The starting design, a 69-residue minibinder, sat against an acylphosphatase from Gemmatimonadota with its first and third helices forming the contact face.

Target: MESIHIEIRGRVQGVGFRWFVVEKAEELSLAGWVRNTSHGSVEIAAAGQRDALERFEAAMKPGPRGARVEEVRRLAAITPDSLPARFEIVR

Starting design: SEEELRKKKEAEDLFYIAAKVVELYEKGNFELGDRFLRKLKEKFKESGLKSAVIERMLEYVEKYKEENQ

The predicted pose of the binder on its target:
Amino acid sequence: MESIHIEIRGRVQGVGFRWFVVEKAEELSLAGWVRNTSHGSVEIAAAGQRDALERFEAAMKPGPRGARVEEVRRLAAITPDSLPARFEIVR
Amino acid sequence: SEEELRKKKEAEDLFYIAAKVVELYEKGNFELGDRFLRKLKEKFKESGLKSAVIERMLEYVEKYKEENQ
């Protein structure tokens, strides 16, 4: 089991981005969470099989309709076992 | 197929209405949020569509409203 911890910057809040992320994570059987940050970005931590994480991360770049992803930035590593088994939205 | 495309479009429309409801509630606009929520529930029922993510969005909104009374 591997993990990613990323921040999505751009026009990404108020466009259903968090729920787009939840849907993709469930389709790919990923553990983790997503949240809106106070700085207008979306922060994601996800864990699962490497191939699933690669497909998941690739889906973030186009995002849902109405989003404009300008940057995907890697954040500090997170231990996979610390992540919620059911992928969830957090605050 | 044409039917599959129409259902996909309908599901997508419902998803974005639900996303709007979530946004309104999180901004504290429960009055407008409630109006959109009732419309969403009506359209979702009429569609006959199954959507796990829309159901999760509905659960989230109800919990959010209860916690932010």

Binder residues Phe15, Val53, Met57 and Tyr60 packed on target Trp19, while binder Arg56 formed a salt bridge with target Glu26 and a hydrogen bond to the backbone of target Phe87. Further salt bridges joined binder Glu12, Glu26 and Glu67 to target Arg65, Arg18 and Arg91, respectively. All structures and binding outcomes here were predicted from a model's scoring of the interface, not measured. Each mutant carried swaps in the binder and was compared with the reference, the best design up to that point.

With V22T and R56K, predicted affinity decreased. Binder Thr22 gained a hydrogen bond to target Trp19, and Lys56 kept the salt bridge and backbone bond. However, packing was lost between position 56 and target Val22 and Arg86, and between binder Val53 and target Trp19. Lysine may have supplied arginine's charge without its broad packing surface.

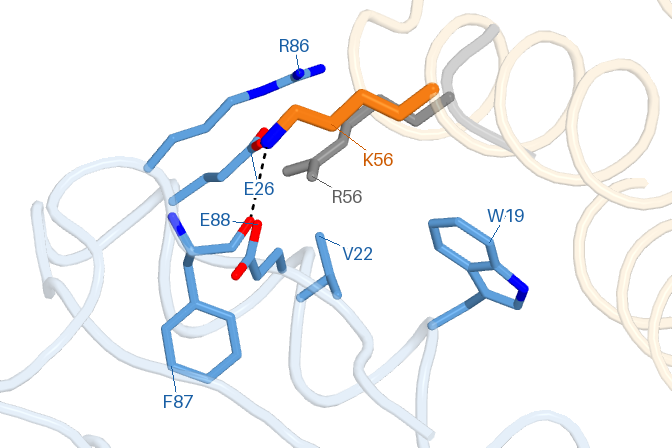
R56K near target Val22, Glu26, Arg86 and Phe87, with the old side chain gray, the new one orange and target residues blue. Dashes in these pictures mark polar contacts in a single prediction; the description keeps to bonds found in a majority of the models.

The R56F/Y64F mutant was far inferior by the score and could not be placed reliably on the target. Phenylalanine cannot reproduce the polar bonds of binder Arg56, a likely cost, although the swap at Tyr64, which had packed on target Arg91, may have contributed.

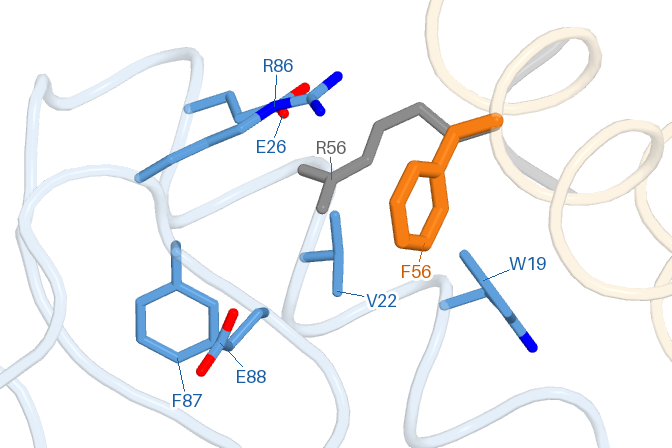
R56F laid onto the earlier design's pose, near target Glu26, Arg86 and Phe87.

Combining Y16Q, K27A and N68A increased predicted affinity, and this mutant became the reference. Binder Tyr16 had packed on target Arg65 and bonded to its backbone, whereas Gln16 only grazed it. Position 27 had no steady contact before or after, and position 68 lost a marginal one with target Arg91. The contacts did not explain the gain.

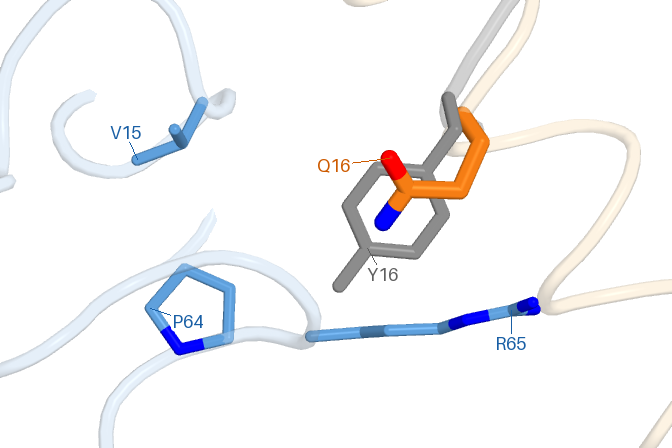
Y16Q beside target Val15, Pro64 and Arg65.

Predicted affinity fell with Q16W and A19S. Despite its size, binder Trp16 found no steady partner, and Ser19 merely brushed target Val15 and Gly16. Binder Arg56 gained packing on target Trp19, so the contacts offered no clear cause for the decline.

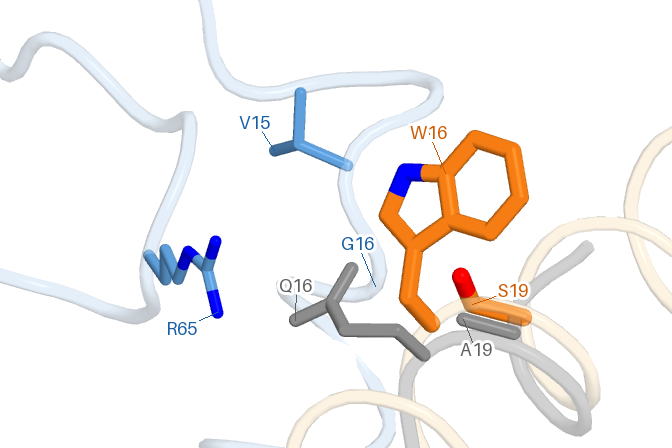
Q16W and A19S with target Val15, Gly16 and Arg65.

F15M, A19S and E23M together caused a large drop in predicted affinity and left the binding pose uncertain. Binder Phe15 had packed on target Trp19 and Phe20, Ala19 had lain just within reach of target Gly16, and binder Glu23 had rested on target Gly14. Flexible methionine may have been a poor substitute for a ring in this aromatic cluster, but that swap was not tested alone.

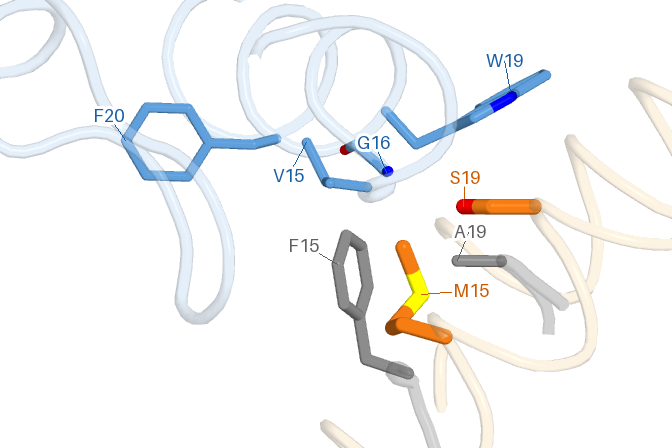
F15M and A19S near target Gly16, Trp19 and Phe20.

The mutant carrying V22I, E23R and Y60D was far inferior by the score. Binder Ile22 packed on target Trp19, Asp60 hydrogen-bonded to the same residue, and Arg23 bonded to the backbone of target Gly14. Yet the binder shifted, breaking the salt bridge from its Glu26 to target Arg18 and losing some packing by Val53 and Arg56. The new contacts apparently did not make up for the original arrangement.

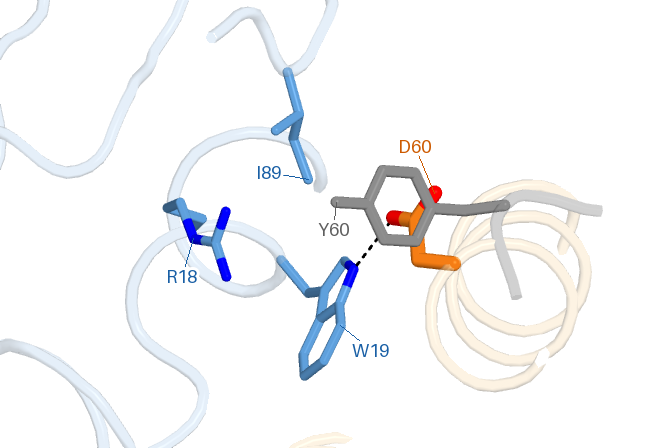
Y60D with target Arg18, Trp19 and Ile89.

V22A with R56L sharply decreased predicted affinity, and no dependable pose emerged. Binder Val22 had made only faint contact, so the likelier cause was Leu56, which could offer neither a charge to target Glu26 nor a side-chain hydrogen bond to target Phe87.

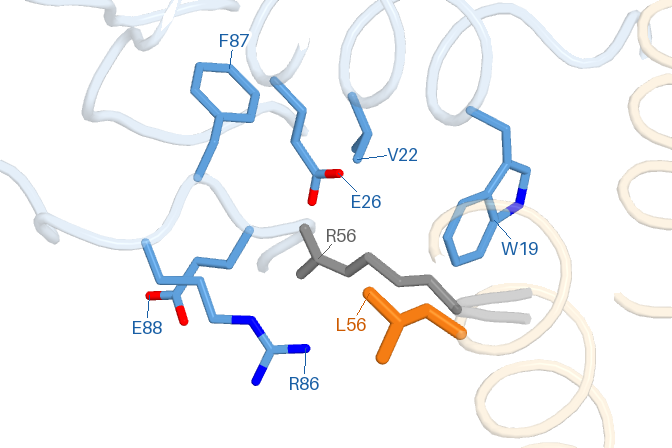
R56L among target Val22, Glu26, Arg86 and Phe87.

The V53I/Y64L mutant was superior by the score and replaced the reference. Binder Val53 had packed on target Trp19 and Glu23; the larger Ile53 packed on target Val22 and Glu23. Leu64, like the tyrosine before it, scarcely reached target Arg91. Elsewhere, binder Val22 settled against target Trp19 and binder Glu59 gained a salt bridge to target Arg86, suggesting a closer overall fit.

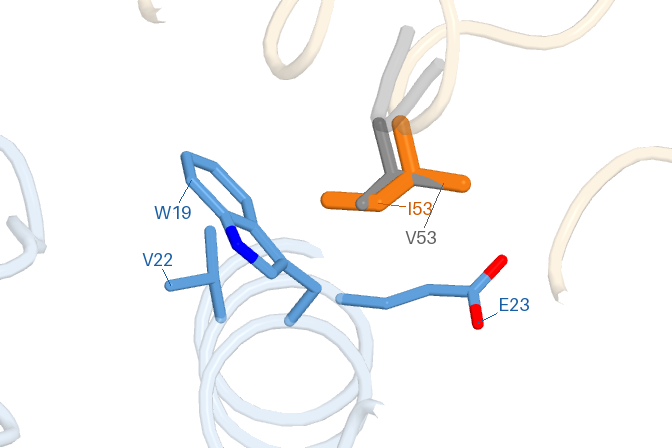
V53I against target Trp19, Val22 and Glu23.

Introducing E23Q and R56Y lowered predicted affinity steeply. Binder Tyr56 packed on target Trp19 and Val22 but lost the links to target Glu26 and Phe87, and the bridge from binder Glu59 to target Arg86 disappeared. Binder Gln23 also loosened its contact with target Gly14. Packing alone seemed insufficient at position 56.

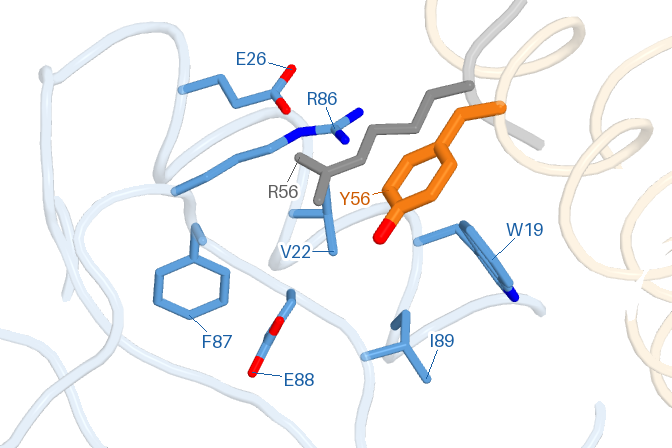
R56Y with target Trp19, Val22, Glu26, Arg86 and Phe87.

Predicted affinity rose with A18G and V22S, both of which were carried into the new reference. Binder position 18 had no steady target contact in either form. Ser22 kept valine's packing on target Trp19 and added a hydrogen bond to it. A small hydroxyl group plausibly suited the polar NH of the tryptophan ring, though its effect was not separated from that of Gly18.

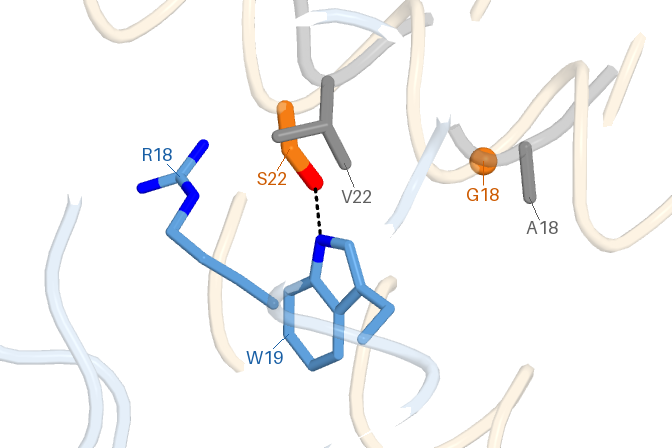
V22S and A18G near target Arg18 and Trp19.

The combination of E12W, I53Y and R56N proved far inferior by the score, with no trustworthy pose. Binder Glu12 had been only marginally in contact with target Arg65, but Ile53 and Arg56 had both packed on target Trp19 and Val22. Tyrosine may have crowded that patch, and short, neutral asparagine could not replace the salt bridge to target Glu26.

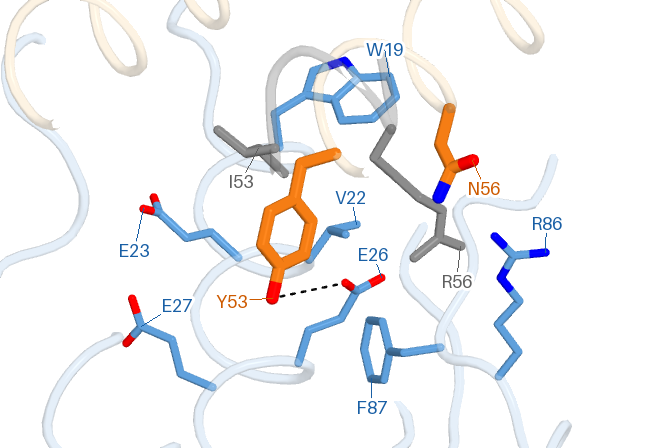
R56N and I53Y with target Trp19, Val22, Glu23 and Glu26.

E12G and M57I left predicted affinity essentially unchanged, and the reference was retained. Binder Gly12 gave up only the slight contact with target Arg65, while Ile57 packed on target Trp19 as methionine had. Either hydrophobic side chain appeared adequate there.

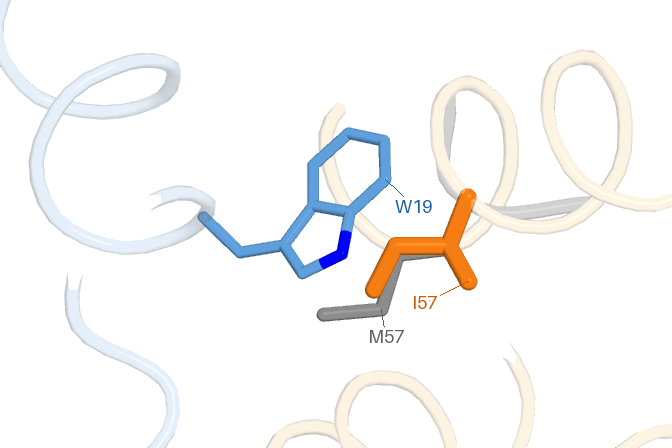
M57I beside target Trp19.

For E59Q with Y60R, the decrease in predicted affinity was large and the pose was unresolved. Binder Gln59 lacked the charge that had paired with target Arg86. Arg60 replaced a ring that had packed on target Trp19 and Ile89, and may have been repelled by nearby target arginines.

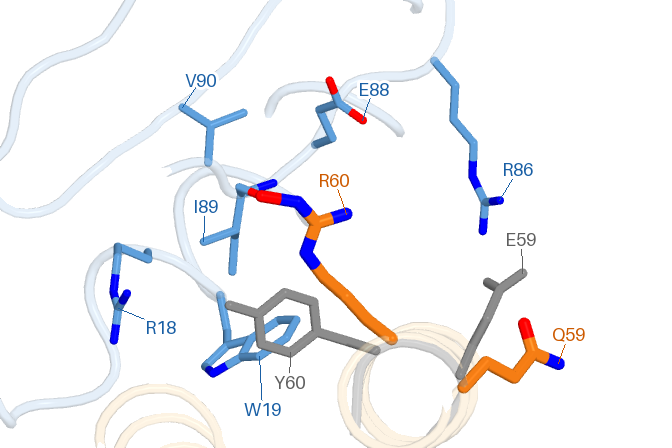
Y60R and E59Q near target Arg18, Trp19, Arg86 and Ile89.

The K8R/E66K mutant was about level with the reference by the score and was not adopted. Neither binder position made steady target contact before or after, consistent with even a charge reversal having little effect.

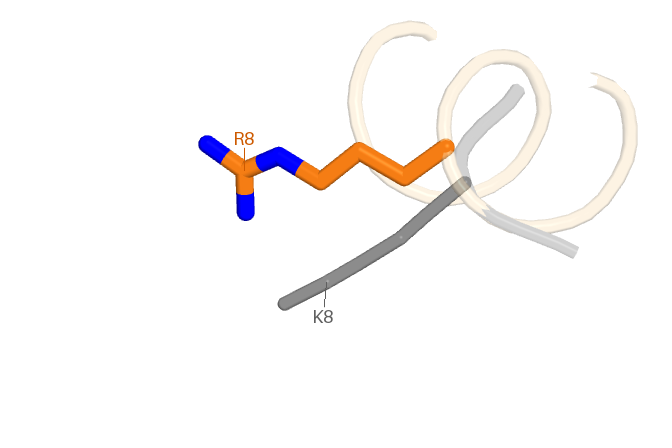
K8R, with no target residue close enough to be drawn.

F15Y, S22V and E31K together reduced predicted affinity. Binder Tyr15 gained hydrogen bonds to the target backbone at Gly16 and Phe20 but no longer packed on Phe20. Restoring binder Val22 removed the hydrogen bond to target Trp19, and position 31 stayed out of contact. Either loss could have outweighed the new bonds.

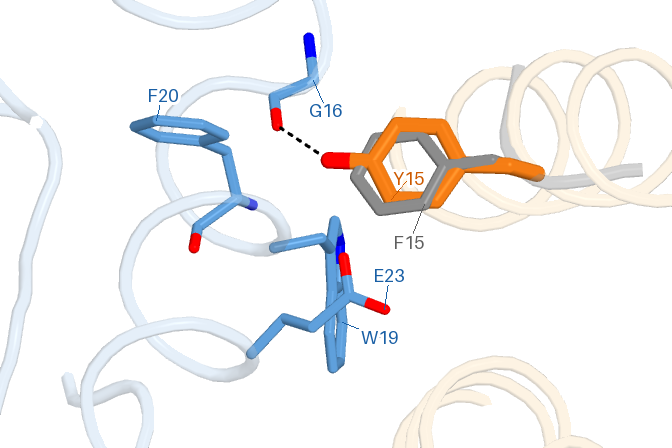
F15Y with target Gly16, Trp19 and Phe20.

Swapping in E26D and R56E made the design far inferior by the score. The shorter binder Asp26 lost the salt bridge to target Arg18. Binder Glu56 paired with target Arg86, but Glu59 no longer did, and the new acid lay close to the like-charged target Glu26. Arginine's packing and backbone bond were also gone.

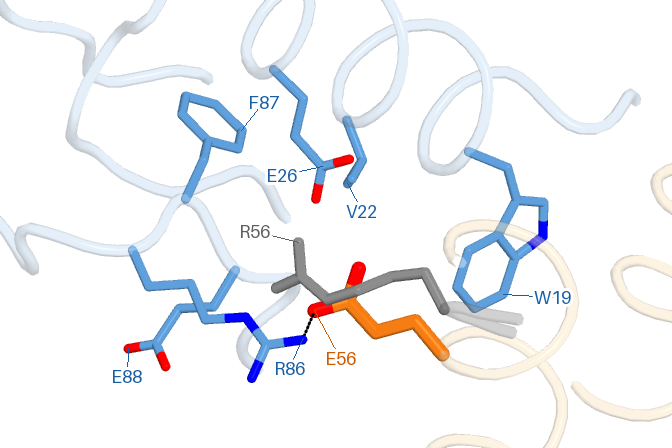
R56E near target Glu26, Arg86 and Phe87.

With E23K and Y60H, predicted affinity declined. Binder Lys23 lost glutamate's packing and backbone bond at target Gly14, and the smaller His60 touched target Trp19 but not Ile89. The binder shifted, separating its Ser22 from target Trp19 and its Glu26 from target Arg18, which probably contributed to the decrease.

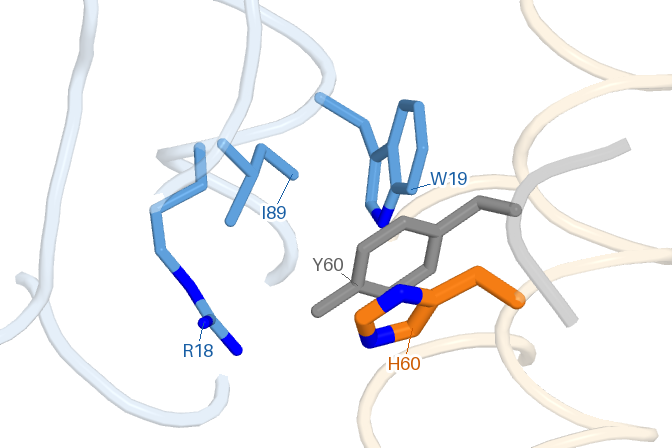
Y60H with target Arg18, Trp19 and Ile89.

The best design overall carried Y16Q, A18G, V22S, K27A, V53I, Y64L and N68A. It was far superior to the start by the score, and its interface was predicted with confidence.

Final design: SEEELRKKKEAEDLFQIGAKVSELYEAGNFELGDRFLRKLKEKFKESGLKSAIIERMLEYVEKLKEEAQ

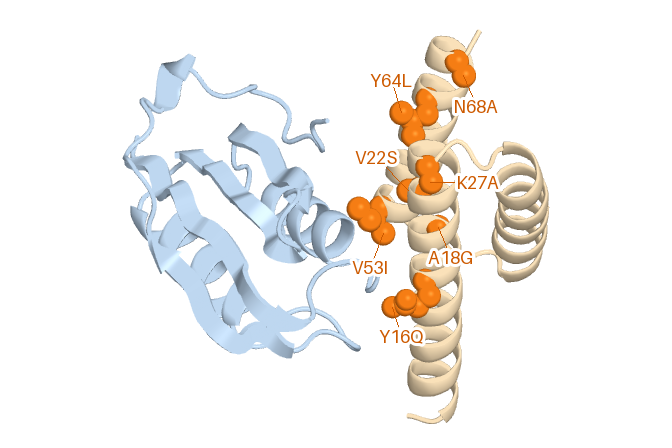
The final complex, with the target pale blue, the binder pale orange and side chains that differ from the start as orange spheres.

The predictions favored a binder that surrounded target Trp19: Phe15 also reaching target Phe20, Ile53 also covering target Val22, methionine or isoleucine at 57, Tyr60 extending to target Ile89, and a small, hydrogen-bonding Ser22. Around this core, they favored binder Arg56 bonded to target Glu26 and the Phe87 backbone, and binder glutamates at 23, 26 and 59 facing target Gly14, Arg18 and Arg86, respectively. Binder positions 8, 12 and 66 tolerated the swaps tried.

Every mutant that replaced binder Arg56, Tyr60, Phe15 or one of those glutamates was inferior by the score, although each carried other swaps as well. The predictions therefore argued for avoiding uncharged or acidic residues at 56, charged residues at 60, and new hydrogen bonds gained at the expense of established packing and salt bridges.